Side-chain changes in a nanobody against Listeria Lin0064

The target is Lin0064, a protein from Listeria, and the sequence used may be one domain of it.

Target sequence: MLNTVNGELKINDELIVHPEYQFDEFKNTKYYDGQDGIKIIYLEKIQKIDTYHYFVNLFFKEKQLYSVSLINCDQNISESNEIDRKTIHDKILSENGIQNNVSYNWGKIISEYDPRSNISSIDIFYNIR

Starting nanobody: QVQLVETGGGLVQAGGSLRLSCAASGNVGMILVMGWYRQAPGKQRELVAAILVGGRTDYADSVQGRFTISRDNAKNAVYLQMNSLTPEDTAVYFCNAHVLNTDDGIEIDKYWGQGTQVTVSS

The site spans strand residues such as the target's I40, Y42, F55 and I119, nearby loops, and R85 in a helix. Numbering is sequential along each chain, with no antibody numbering scheme. Nothing here is measured in a lab: both structures and outcomes come from computer prediction. Each step alters the working design, meaning the best so far, and is compared with it. Substitutions are always in the nanobody.

What happens with R to S at position 56 and L to M at position 100? R56 in CDR2 rests on the target's I40 and F59, and L100 in CDR3 on its I46 and C73. The pair is predicted to impair binding greatly and is dropped. S56 keeps only F59. M100 retains both partners, but the binder's I106 loses them, so methionine may disturb the neighboring packing, though neither substitution is tested alone.

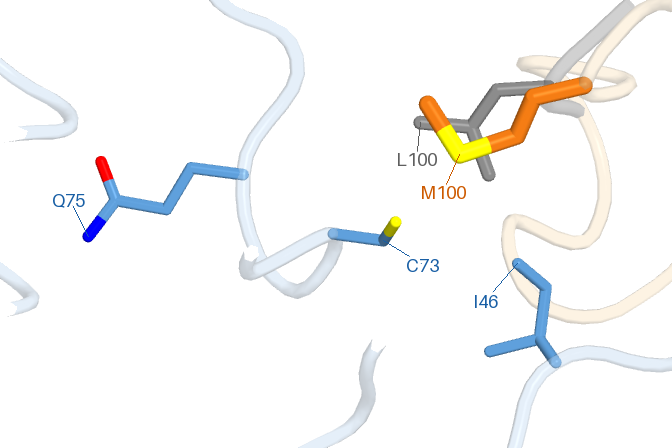
L to M at position 100 beside the target's I46, C73 and Q75, with the old side chain gray, the new one orange and target residues blue. Throughout, dashed lines are the polar contacts of just the one model drawn; the text goes by what most predictions agree on, which may be fewer bonds.

How about V to L at position 33 with T to L at position 102? V33 in CDR1 lies against the target's Y42 and F55, while T102 in CDR3 grazes its C73 and N76. Together they are predicted to be harmful and are discarded. L102 settles on N76, but L33 loses F55 and the binder's I106 loses C73. These lost hydrophobic contacts may outweigh the gain.

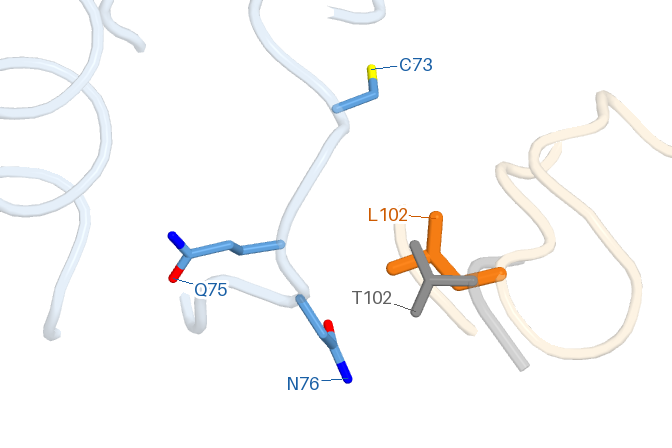
T to L at position 102, with the target's C73, Q75 and N76.

What does G to V at position 54 do? This CDR2 glycine only brushes the target's S117 and I119. Valine is predicted to destabilize the complex, so glycine stays. V54 does pack against I119, but a branched side chain may restrict a backbone shape that glycine adopts easily.

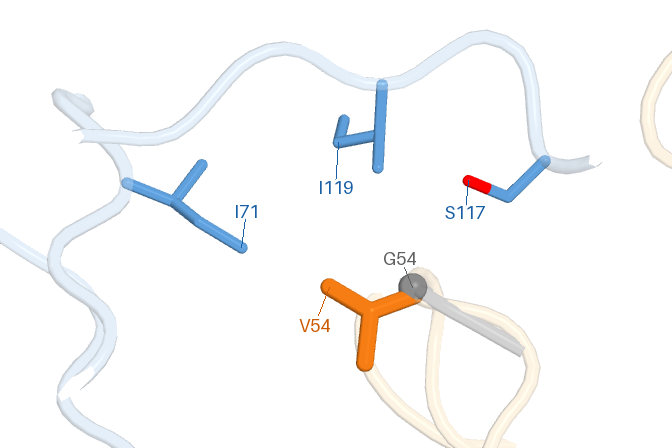
G to V at position 54, with the target's I71, S117 and I119.

What follows from G to S at position 55 and R to Q at position 56? G55 in CDR2 skims the target's S117, and R56 contacts its I40 and F59. The pair is predicted to improve binding, and both enter the working design. S55 still skims S117 and Q56 keeps only F59, so the contacts do not explain the gain. Since I40 is lost here too, that loss alone is unlikely to explain the first step.

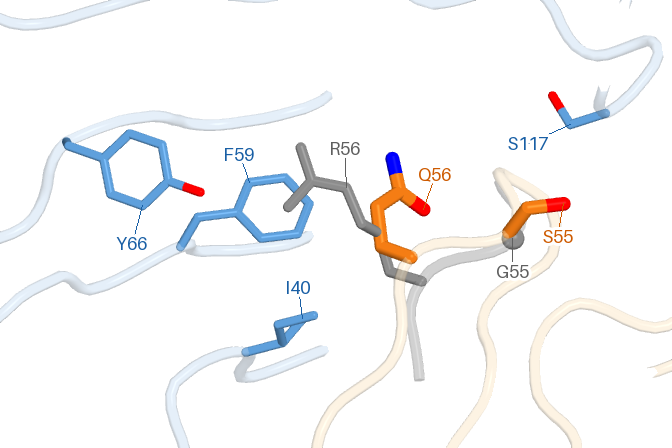
R to Q at position 56 and G to S at position 55, with the target's I40, F59, Y66 and S117.

What is the effect of L to Q at position 52? In the working design, this CDR2 leucine sits on the target's I40 and N57. The substitution is predicted to be very harmful and is set aside. Q52 gives up both for Y42. A polar amide is probably a poor replacement for leucine's hydrocarbon surface against I40.

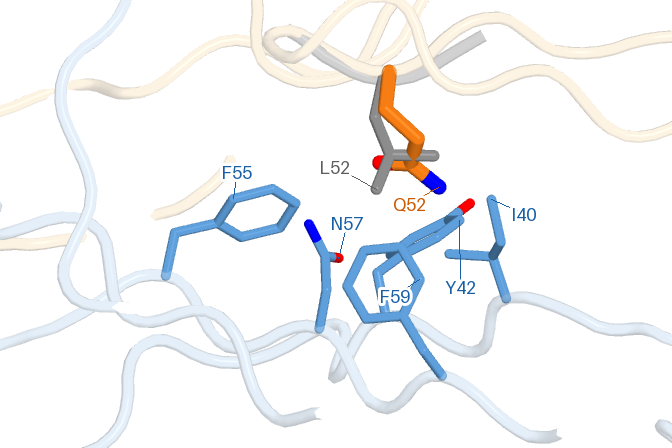
L to Q at position 52, with the target's I40, Y42, F55, N57 and F59.

How does G to L at position 54 fare? The glycine has only glancing contact with the target's S117 and I119. Leucine is predicted to impair binding and is not kept. It reaches both I71 and I119 on the target, yet fares worse, as valine does. The loop may need glycine's flexibility or small size more than extra packing.

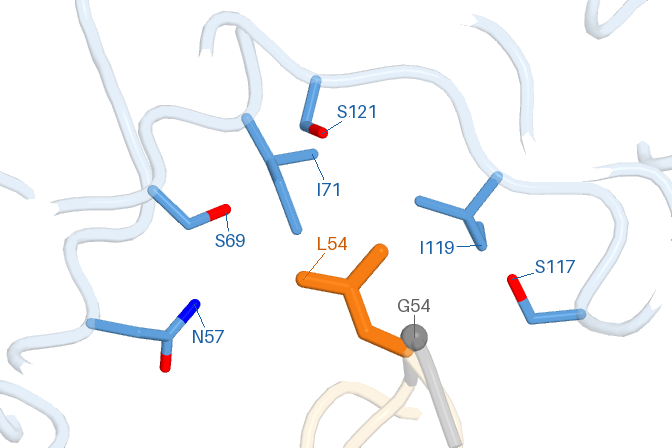
G to L at position 54, with the target's N57, S69, I71, S117, I119 and S121.

What about D to N at position 58? D58 in CDR2 lies along the target's I38, K39 and I40 and hydrogen-bonds to the backbone of the last two. Asparagine is predicted to stabilize the complex and is carried forward. It keeps I38 and I40, including the I40 hydrogen bond, but loses K39. The contacts show no gain, though a neutral amide may be easier than a charge to bury beside isoleucines.

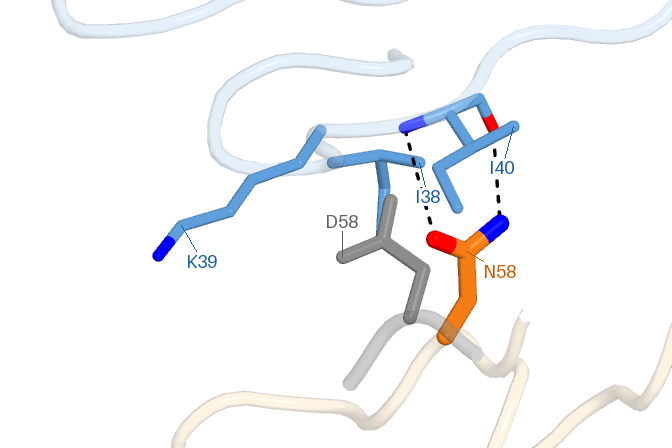
D to N at position 58, with the target's I38, K39 and I40.

What comes of V to L at position 53 with E to W at position 107? V53 in CDR2 touches the target's F55 and I119, while E107 in CDR3 hardly meets its I46. The combination is predicted to destabilize the complex severely and is rejected. L53 trades F55 for the target's I71, W107 adds no real packing, and the binder's I106 loses C73. Either larger side chain could be displacing its loop.

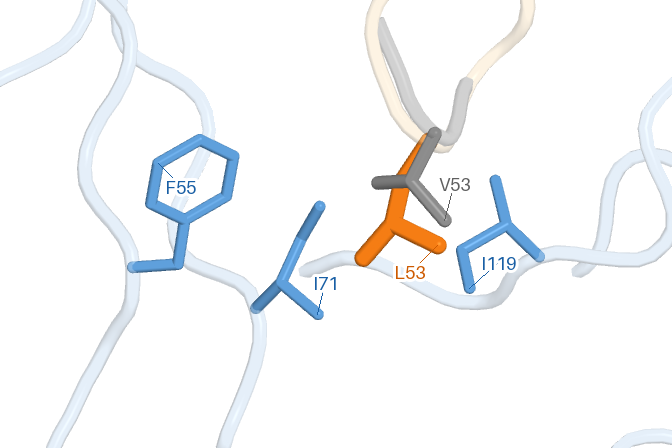
V to L at position 53, with the target's F55, I71 and I119.

How do G to R at position 54 and N to Y at position 58 perform? G54 grazes the target's S117 and I119, while N58 contacts its I38 and I40 and bonds to the I40 backbone. The prediction is impaired binding, so neither is retained. R54 forms salt bridges with the target's E112 and D123, hydrogen-bonds to S69 and S121, and packs on I71 and I119. Y58, however, keeps only I38. Losing the backbone bond, the glycine or both may cost more than arginine supplies.

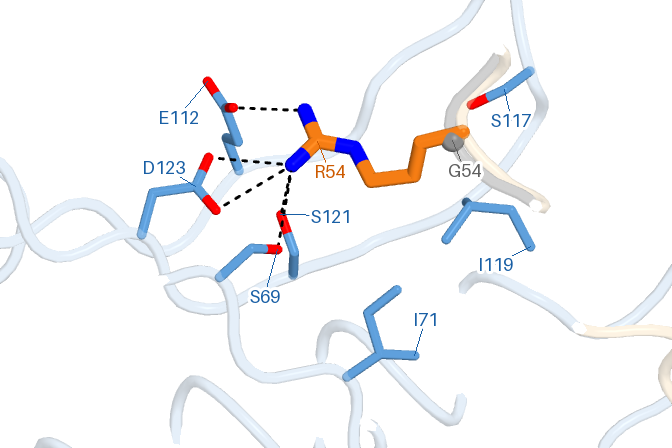
G to R at position 54, with the target's S69, I71, E112, S117, I119, S121 and D123.

What happens with L to E at position 32 and S to E at position 55? L32 in CDR1 leans on the target's F55, and S55 lightly touches its S117. This pair is predicted to be very harmful and is abandoned. The variant has no reliable modelled placement, so its contacts cannot be read. A charge against the F55 ring is a plausible cause, but the other glutamate may contribute.

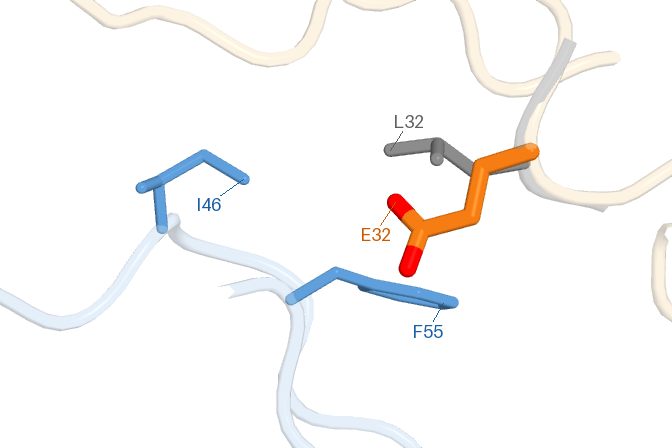
L to E at position 32, laid onto the earlier design's pose, with the target's I46 and F55.

What does S to L at position 55 do? The serine makes only faint contact with the target's S117. Leucine is predicted to be harmless but no better, so serine remains. L55 packs against the target's R116 and S117, while the binder's V53 loses F55. This position seems to have room for bulk without rewarding it.

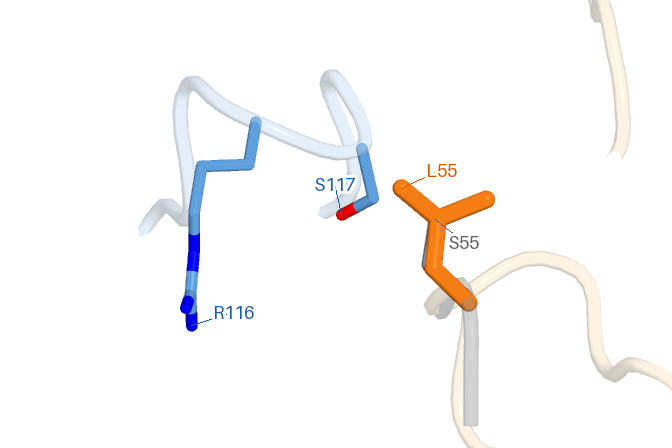
S to L at position 55, with the target's R116 and S117.

And H to L at position 98? H98 in CDR3 rests against the target's Y42. The change is predicted to be helpful and joins the working design. L98 contacts both Y42 and E44. Elsewhere the binder's A50 meets Y42 and N58 gains a bond to the K39 backbone, although V53 loses F55. Leucine may fit the tyrosine ring better than polar histidine does, letting nearby residues settle.

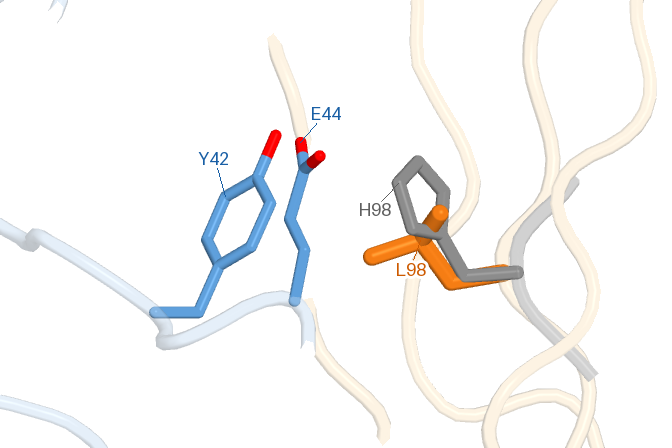
H to L at position 98, with the target's Y42 and E44.

What results from L to G at position 32 with I to T at position 106? L32 covers the target's F55, and I106 in CDR3 nestles against its I46, H53 and C73. Binding is predicted to be greatly impaired, and the working design stands. No trustworthy pose emerges. Both substitutions remove hydrophobic surface, a likely cause that cannot be assigned to just one.

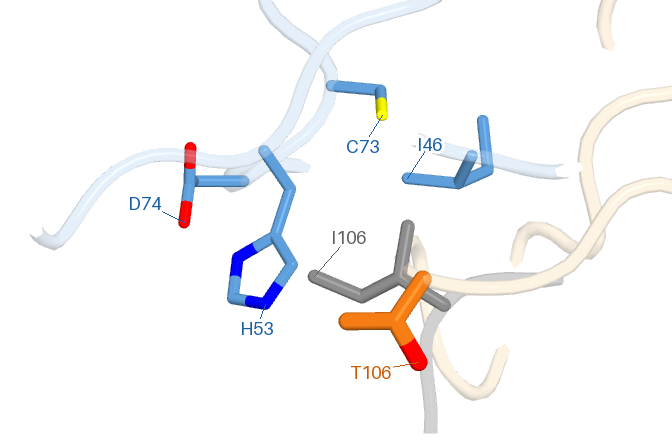
I to T at position 106, with the target's I46, H53, C73 and D74.

How does Y to L at position 59 turn out? This CDR2 tyrosine just brushes the target's G37 and I38. Predicted binding is essentially unchanged, and tyrosine is kept. L59 grazes only I38, and the binder's N58 loses its bond to K39. Position 59 appears too peripheral to matter much.

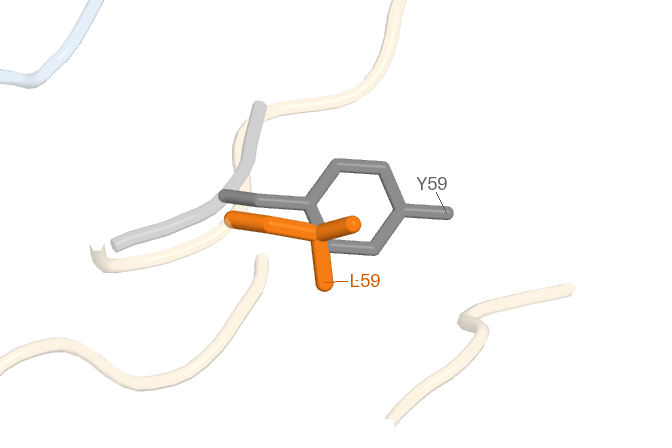
Y to L at position 59, with no target residue close enough to be drawn.

What is the effect of V to F at position 53? V53 now packs only on the target's I119. Phenylalanine is predicted to destabilize the complex and is left out. It keeps I119 and reaches the target's E82, but the binder's L52 loses N57 and N58 loses its K39 bond. The ring may be pushing CDR2 out of place.

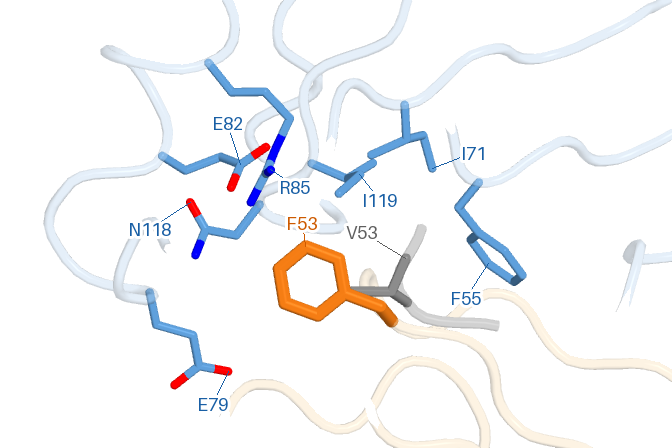
V to F at position 53, with the target's F55, I71, E79, E82, R85, N118 and I119.

How about V to I at position 53? Again the valine starts against the target's I119. Isoleucine is predicted to be harmless, with no advantage, so valine stays. I53 holds I119, while the binder's N58 gains contact with I38 and loses its K39 bond. Isoleucine branches close to the backbone like valine, which may explain why it is tolerated.

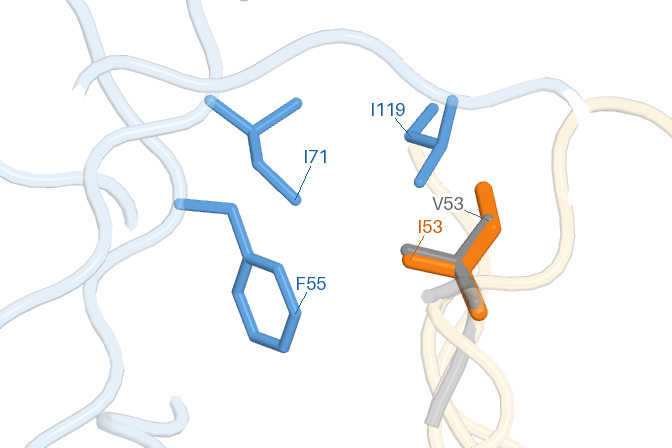
V to I at position 53, with the target's F55, I71 and I119.

What do N to D at position 58 and I to A at position 106 do together? N58 bonds to the backbone of the target's K39 and I40, and I106 contacts its I46, H53 and C73. The pair is predicted to leave binding about the same and is not adopted. D58 keeps both bonds and adds a salt bridge to K39, while A106 loses only H53. The effects may offset each other, but full isoleucine bulk seems dispensable in this combination.

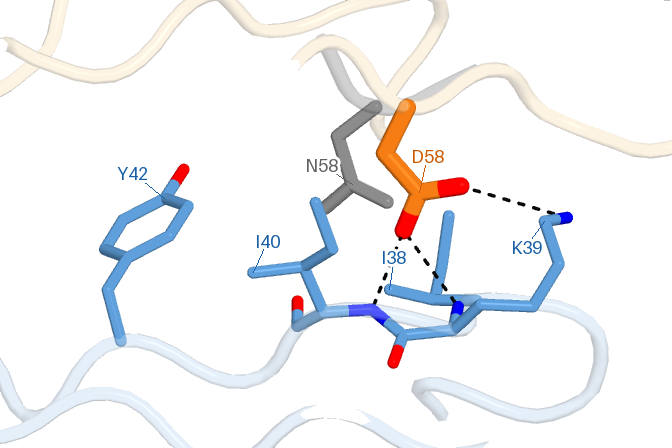
N to D at position 58, with the target's I38, K39, I40 and Y42.

The best design overall carries G to S at position 55, R to Q at position 56, D to N at position 58 and H to L at position 98. It is predicted to bind far better than the starting nanobody, and its interface is modelled with confidence.

Final nanobody: QVQLVETGGGLVQAGGSLRLSCAASGNVGMILVMGWYRQAPGKQRELVAAILVGSQTNYADSVQGRFTISRDNAKNAVYLQMNSLTPEDTAVYFCNALVLNTDDGIEIDKYWGQGTQVTVSS

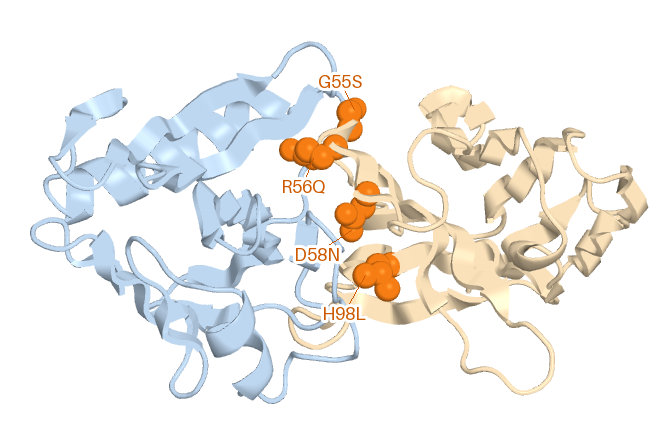
The whole final complex, with the target pale blue, the binder pale orange and side chains that differ from the start as orange spheres.

Against this target, the predictions favor a largely hydrophobic surface. The binder's L32 and V33 cover the target's F55, while V33, A50, L52 and L98 gather around its Y42, with L52 also on I40. The binder's L100, I106 and I108 surround the target's I46. Leucine is preferred at 52 and 98, and probably at 32 and 100, where the evidence comes only from paired substitutions.

In CDR2, the predictions favor valine or isoleucine at 53 against the target's I119, glycine at 54, and serine at 55 paired with glutamine at 56. Position 58 suits a short polar side chain that bonds to the target's backbone at I40, with asparagine preferred in the direct comparison. The binder's K110 keeps a salt bridge to the target's E44, though it is never varied.

The changes to avoid, by these predictions, are a polar amide at 52, an aromatic ring at 53, bulky side chains at 54 and, less certainly, charge or lost bulk at 32. Extra contacts alone are a poor guide, since several variants gain them and are still predicted to bind less well.